Side-chain replacements in a minibinder against a Klebsiella LysR regulator

A surface that mixes greasy and charged groups poses a chemical problem: a binder must cover exposed hydrocarbon without stripping water from polar atoms that then find no partner. The site on this LysR family transcriptional regulator from Klebsiella pneumoniae is such a surface, with prolines and aliphatic side chains lying among arginines, a glutamate and the backbone of a short strand.

Target sequence: MNNALYNQIRIFQSIAREGNISAAARKLEITPPSVSNALRLLEEHIGHPLFVRTTRRIELTETGQQLLEQTAAAVETLEKSLEIIRGPEIRSPPGQ

Starting 90-residue minibinder: MSLAEQLESLLEALLKPFKKNKDIAYGLTRFGISIDDVVATNDAKQAKIAYKAYQKFMKVLEKNGVKVSKKVKKILKSLADRLKKIIKRQ

Backbone model:
């Protein structure tokens, strides 16, 4: 898996949760242009827009909703697998 | 009127009438995101990107035969002029 693509997907998921690029950027502790650029690159890779803008927020397109559903399940599976192998320790809860 | 308020006015005027036109909706989305980045940074680099997005959006309107109101034309011109001023400051 390309590290840049995985990071772009994680940024995409943050945008979807927040509904706002500036809020996602604050959560990720990167700049809003870094978030918007990651989104643009992901959209170019997929070949489809993932969001459409409303007045104050952005909303998922049909493709965006499908991508969110598919990638959320995959990330959750990976995080659960790592938790089982690593064992009990203080960390962010898996599968969130 | 701030850059963010001008963008909001533009979105209010164009989103509802053209929400089923994918070209316009996506062009407006890319332009809007680019303006948000200028607001966040007040940076000539982002203003250059936003001005390119403006030019692309104007071409999308032309290709789709869209005639915008005098009010919308004024908002678009004002946004473009603001971006040019930010570019020149740098």
């Amino acid at each position: 898996m390309n590290n840049a693509l995985y990071n772009q997907i994680r940024i995409f998921q943050s945008i979807a949760r927040e509904g706002n690029i500036s809020a996602a950027a604050r959560k990720l502790e990167i700049t809003p242009p870094s978030v918007s650029n990651a989104l643009r690159l992901l959209e170019e890779h997929i070949g489809h827009p993932l969001f459409v803008r409303t007045t104050r927020r952005i909303e998922l397109t049909e493709t965006g909703q499908q991508l969110l559903e598919q990638t959320a399940a995959a990330v959750e599976t990976l995080e659960k697998s790592l938790e089982i192998i690593r064992g009990p320790e203080i960390r962010s809860p898996p599968g969130q | 009127m701030s850059l963010a308020e001008q963008l909001e006015s533009l979105l209010e005027a164009l989103l509802k009438p053209f929400k089923k036109n994918k070209d316009i909706a996506y062009g407006l989305t890319r332009f809007g995101i680019s303006i948000d980045d200028v607001v966040a940074t007040n940076d000539a680099k982002q203003a250059k990107i936003a001005y390119k997005a403006y030019q692309k959006f104007m071409k999308v309107l032309e290709k789709n035969g869209v005639k915008v109101s005098k009010k919308v034309k004024k908002i678009l011109k004002s946004l473009a002029d603001r971006l040019k001023k930010i570019i020149k400051r740098q």

All structures and effects on binding described here are computed predictions, not measurements. At the outset, the binder's second helix runs across the target's helices and strand, while its first helix meets the target loop spanning Thr54 to Arg56. Each mutant is compared with the parent sequence, meaning the best design so far, and replacements always refer to the binder.

The first mutant, A40T, leaves predicted affinity about the same. Ala40, in the second helix, rests against the target's Pro32, whereas the larger, more polar threonine only grazes it. In the first helix, Leu15 gains contact with the target's Arg53, while Glu8 and Leu11 lose the target's Thr55. The replacement is not kept.

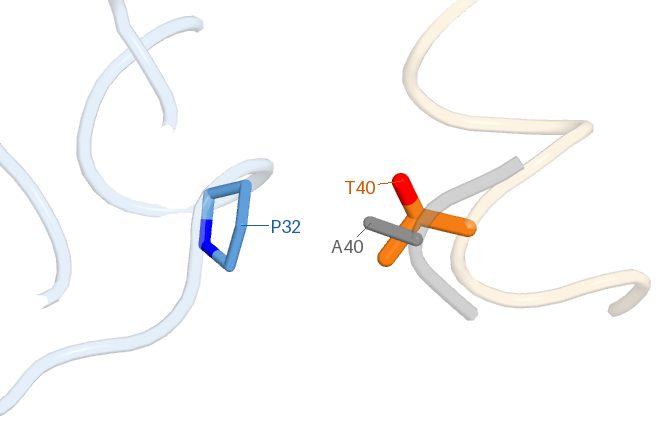
A40T beside the target's Pro32, with the old side chain in gray, the new one in orange and target residues in blue. Only one of the repeated predictions is pictured each time, with dashes for its possible hydrogen bonds; some don't hold up in repeat predictions, and the text doesn't count them.

Combining L11I, E12K and R30Q makes predicted affinity much lower. In the first helix, Ile11 keeps leucine's contacts with the target's Arg53 and Thr55, and Lys12 is as marginal to Thr55 as glutamate was, though Glu8 loses its contact there. In the second helix, Arg30's salt bridge to the target's Glu43 becomes a neutral hydrogen bond from glutamine. Losing that charge pair may contribute, but the three effects cannot be separated, and all three replacements are dropped.

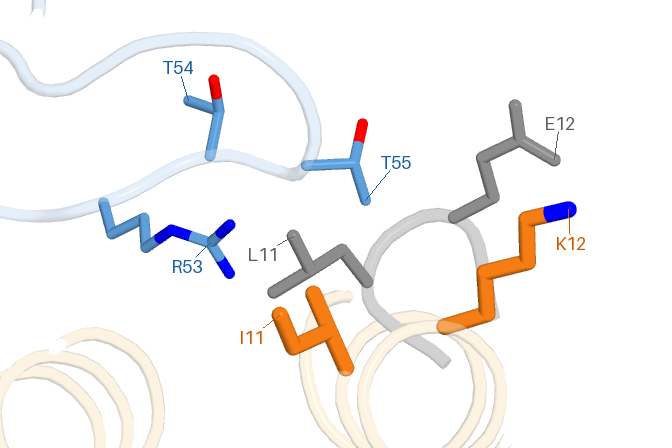
L11I and E12K near the target's Arg53, Thr54 and Thr55.

With R30W, predicted affinity is higher. Arginine offered a salt bridge to the target's Glu43; tryptophan still hydrogen-bonds to that residue and also lies against it and against Ser36, Leu39 and Arg40 of the same target helix. The indole probably suits this patch because its broad face covers hydrocarbon while its NH supplies a polar partner. The binder's Tyr26 also gains a hydrogen bond to Glu43 and gives up contact with the target's Thr61. This mutant becomes the parent sequence.

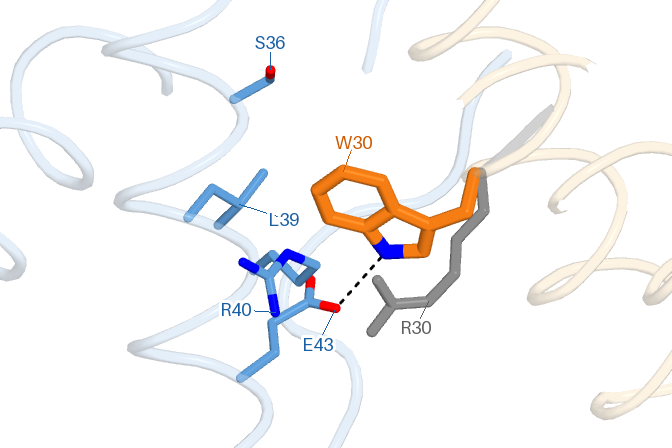
R30W with the target's Ser36, Leu39, Arg40 and Glu43.

F18Q lowers predicted affinity. Position 18 lies in a binder loop, where neither phenylalanine nor glutamine touches the target consistently, so the contacts offer no explanation. The parent sequence keeps Phe18.

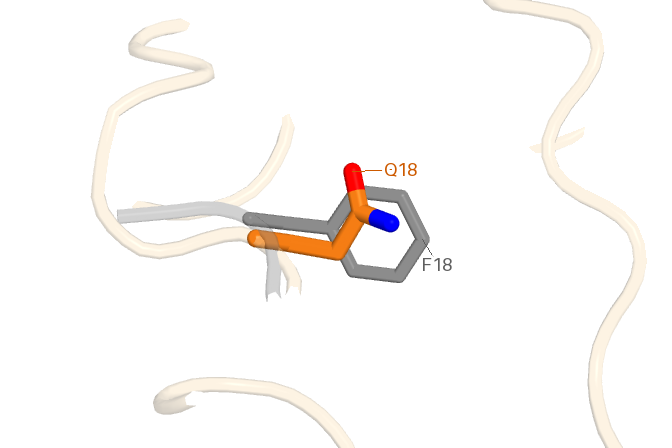
F18Q, with no target residue near enough to draw.

Predicted affinity falls sharply when L11Y, T29V and D36P are made together. The mutant cannot be placed reliably on the target, so only the old contacts are informative. All three original residues engage the target's Arg53: Leu11 by packing, Thr29 by packing and a hydrogen bond to its backbone, and Asp36 by a salt bridge. Valine lacks threonine's hydroxyl, and proline removes the charge and may distort the helix. Any of these, or the bulkier tyrosine, could be responsible, and none is retained.

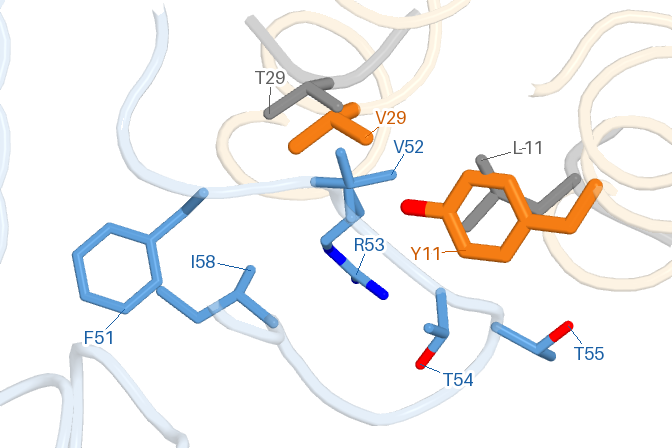
T29V and L11Y laid onto the parent's pose, near the target's Phe51 through Thr55 and Ile58.

The mutant carrying L11F, Y26F and D36F has much lower predicted affinity, and its position on the target is uncertain. Phenylalanine removes the Tyr26 hydroxyl, the likely donor to the target's Glu43, and the Asp36 carboxylate that paired with the target's Arg53. It also puts a rigid ring where Leu11 fitted. Extra hydrophobic surface may be poor compensation for lost polar partners, though no single replacement can be blamed. The set is discarded.

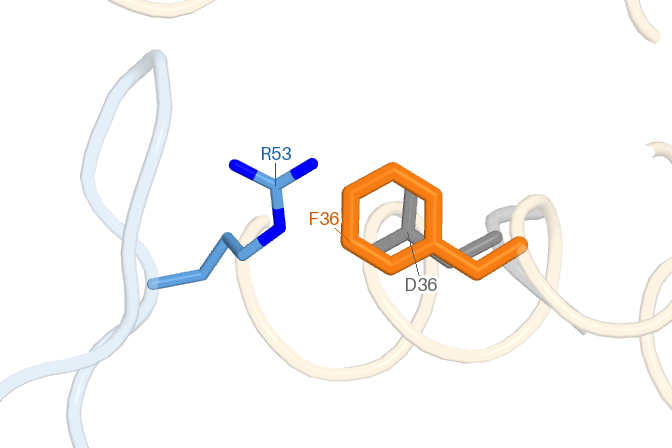
D36F laid onto the parent's pose beside the target's Arg53.

A44P makes no appreciable difference to predicted affinity. Neither residue has a lasting target contact. Position 44 is near the beginning of the third helix, where proline is generally easier to accommodate than in mid-helix. Alanine stays.

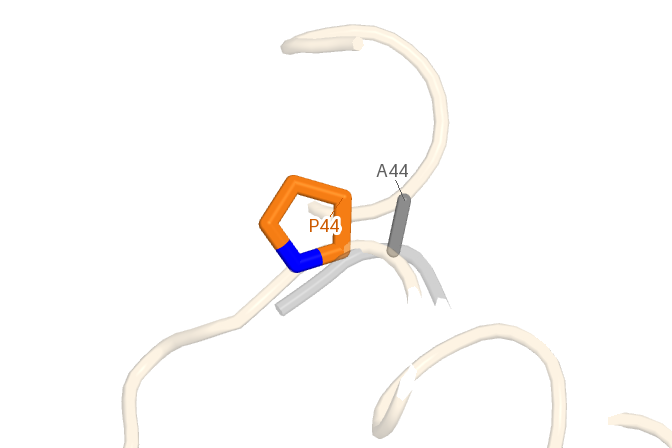
A44P, with no target residue within drawing range.

For D37R, predicted affinity is much lower. Asp37, in the second helix, sits against the target's Pro33 and hydrogen-bonds to its Ser36, while the arginine mutant yields no dependable model of the complex. A long, positively charged side chain may simply not fit so close to the target helix. The parent sequence is unchanged.

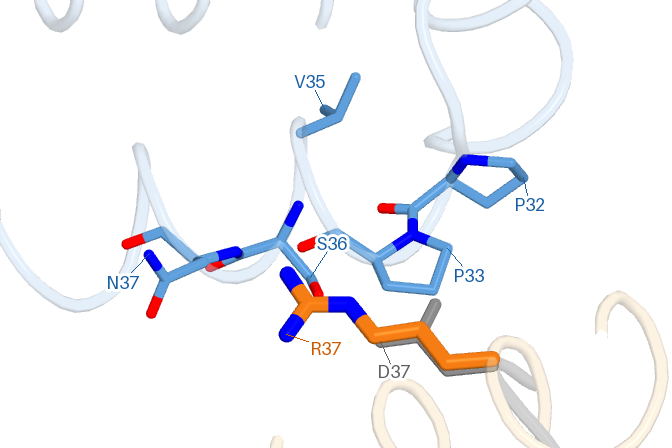
D37R laid onto the parent's pose, facing the target's Pro32, Pro33, Val35, Ser36 and Asn37.

Together, L7A, E8H and I33K give much lower predicted affinity, with no trustworthy binding arrangement. In the parent sequence, Leu7 just brushes the target's Arg53, Glu8 leans on its Thr55, and Ile33 meets its Ile21. Putting a lysine charge into that last, hydrophobic contact is a plausible cost, but the other two replacements may matter as well. None is carried forward.

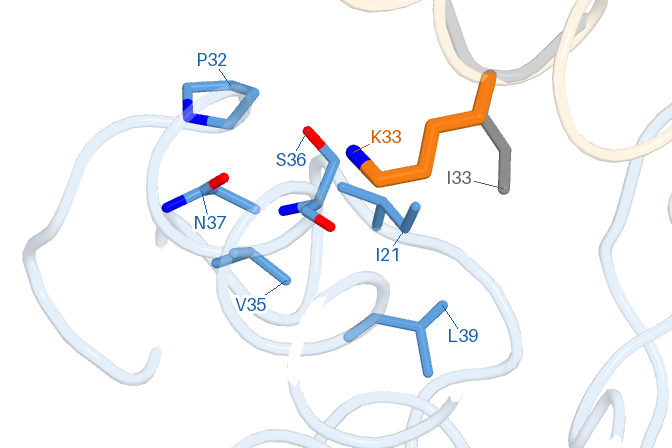
I33K laid onto the parent's pose among target residues including Ile21, Pro32, Ser36 and Leu39.

E12P, L15Y and W30F in combination also reduce predicted affinity greatly, and the mutant's placement is unresolved. Glu12 hardly reaches the target's Thr55, but proline there could disrupt the first helix. Tyrosine enlarges the side chain that rested on the target's Thr54, and phenylalanine has a smaller ring than Trp30 and no NH for the target's Glu43. The individual costs are unknown, and the mutant is set aside.

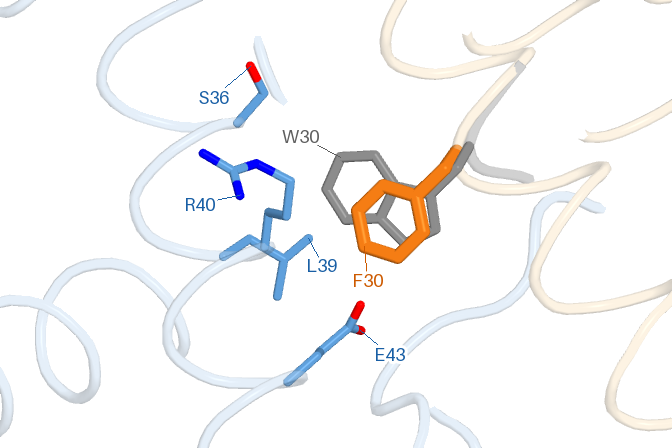
W30F with the target's Ser36, Leu39, Arg40 and Glu43.

After E8Q, predicted affinity is essentially unchanged. Glu8 lies against the target's Thr55, which glutamine only skims. Neither the charge nor the close contact seems essential at this edge of the site. Glutamate remains.

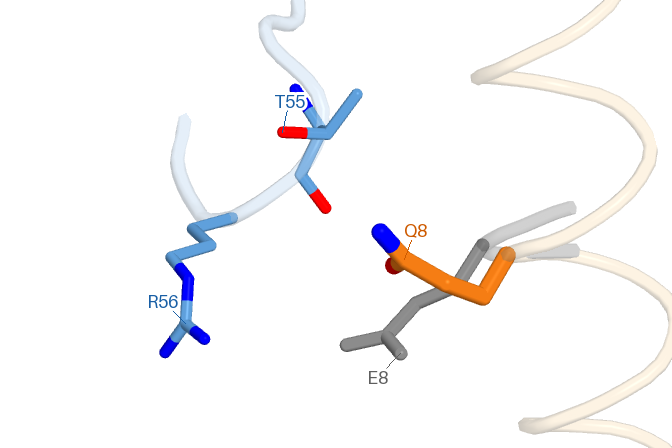
E8Q near the target's Thr55 and Arg56.

The combination of F18Q, D23E and A25Q raises predicted affinity. None of these positions, one in the loop and two early in the second helix, contacts the target steadily before or after, and the binder's Tyr26 actually loses its hydrogen bond to the target's Glu43. The contacts do not account for the gain, which might reflect a change in the binder's own structure. Since F18Q alone was unfavorable, its partners appear to matter, but neither can be singled out. All three enter the parent sequence.

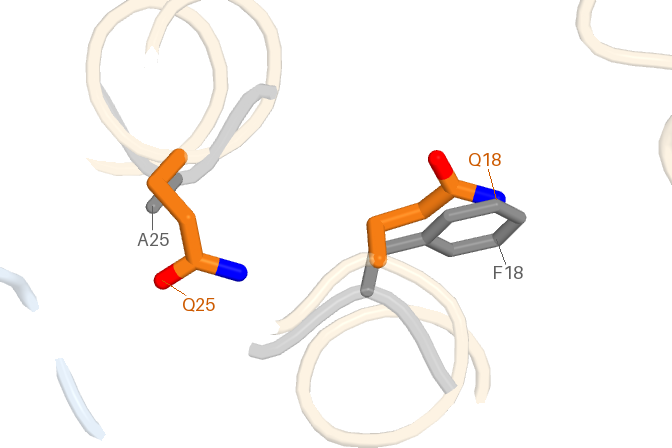
A25Q and F18Q, with no target residue close enough to show.

T29H brings a large drop in predicted affinity. Thr29 nestles against the target's Val52 and Arg53 and hydrogen-bonds to the Arg53 backbone. Histidine gives up all of this and touches the target's Phe51 instead. The binder's Glu8 and Glu12 also lose the target's Thr55, although Tyr26 regains its bond to the target's Glu43. A small hydroxyl-bearing side chain seems to match the strand edge in a way the ring cannot, and threonine is retained.

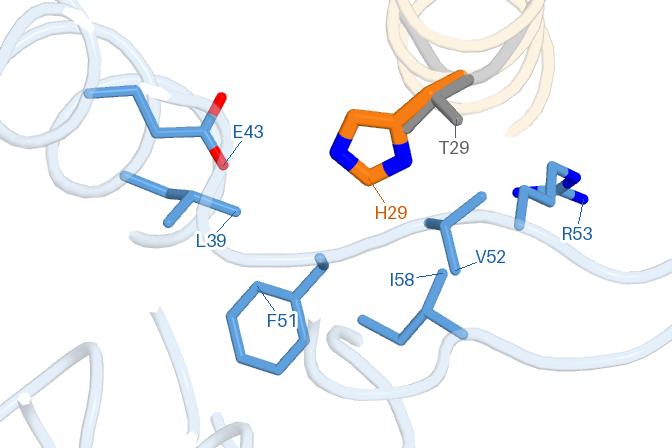
T29H among the target's Leu39, Glu43, Phe51, Val52, Arg53 and Ile58.

Predicted affinity is higher with D37V. Valine gives up aspartate's hydrogen bond to the target's Ser36 but covers both Pro32 and Pro33 of the target, and the binder's Thr41 now reaches Pro32 too. Proline rings present mostly hydrocarbon, so a compact nonpolar neighbor probably suits them better than a carboxylate that must shed water. This reading also fits the poor result with arginine. Val37 joins the parent sequence.

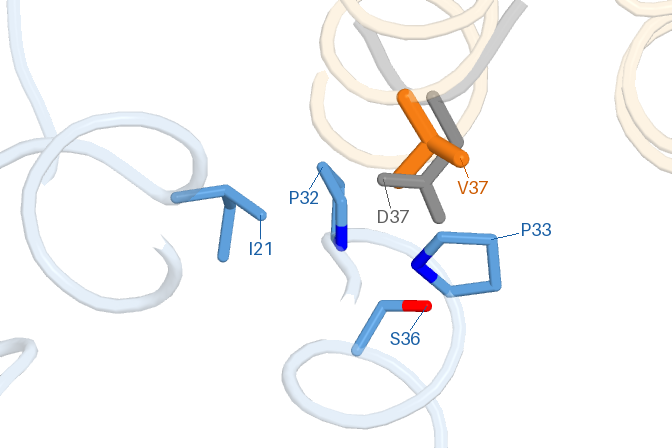
D37V with the target's Ile21, Pro32, Pro33 and Ser36.

I33F leaves predicted affinity much lower. Isoleucine touches the target's Ile21, and phenylalanine extends to its Leu39, Phe51 and Ile58 as well. The binder's Gln25 gains contact with the target's Val52 and Tyr26 bonds to its Glu43, but Trp30 loses the target's Ser36 and Glu8 loses its Thr55. The ring may wedge into this hydrophobic hollow and shift the surrounding interface, so touching more residues need not mean a better fit. Ile33 stays.

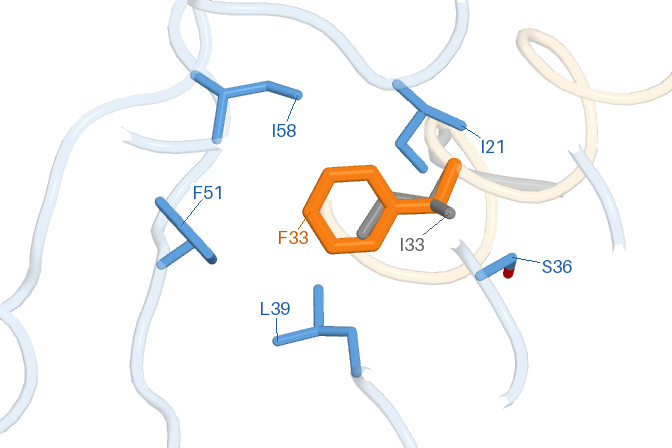
I33F among the target's Ile21, Ser36, Leu39, Phe51 and Ile58.

With L7I, predicted affinity holds about level. Both isomers make only glancing contact with the target's Arg53, and the loss of the binder's Glu12 contact with the target's Thr55 has no evident cost. The replacement is not adopted.

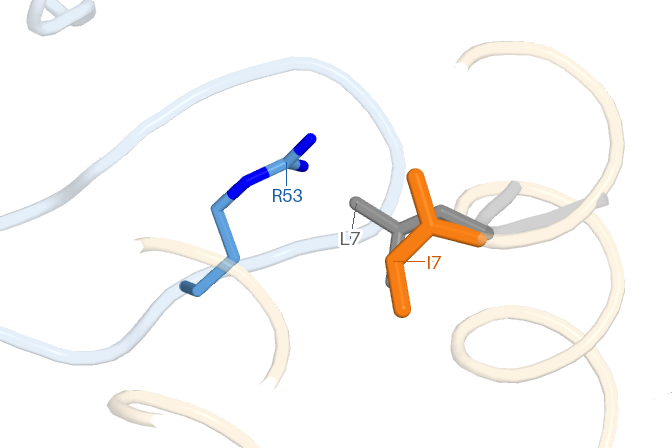
L7I beside the target's Arg53.

The best design overall carries F18Q, D23E, A25Q, R30W and D37V. Its interface is modelled with confidence, and its predicted affinity is much higher than that of the starting minibinder.

Final sequence: MSLAEQLESLLEALLKPQKKNKEIQYGLTWFGISIDVVVATNDAKQAKIAYKAYQKFMKVLEKNGVKVSKKVKKILKSLADRLKKIIKRQ

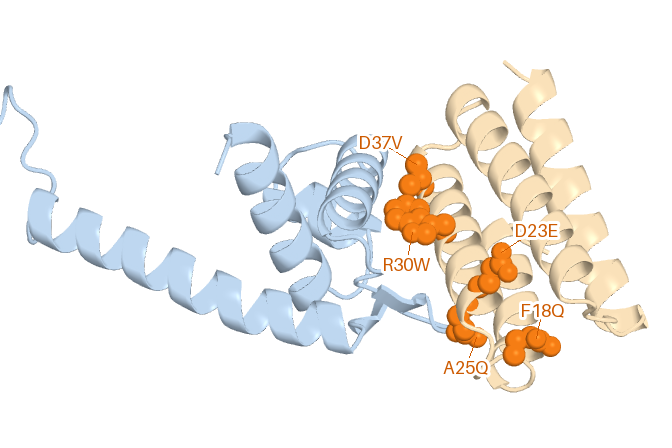
The final complex, with the target in pale blue, the binder in pale orange and side chains that differ from the start as orange spheres.

The predictions favor an interface carried by the binder's second helix. Position 30 does best with a broad ring that covers the target's Ser36, Leu39 and Arg40 and donates a hydrogen bond to its Glu43. Position 37 favors a compact hydrophobic side chain on the target's Pro32 and Pro33, position 33 a medium aliphatic one against its Ile21, and position 29 a threonine that bonds to its Arg53 backbone. Asp36 and Leu11 also engage that arginine and look worth preserving, although they were changed only in combinations. The peripheral positions 7, 8, 40 and 44 tolerate the single replacements tried, without benefit. The predictions argue against bulky rings at 29 or 33, a long charged side chain at 37, and removing several polar partners at once.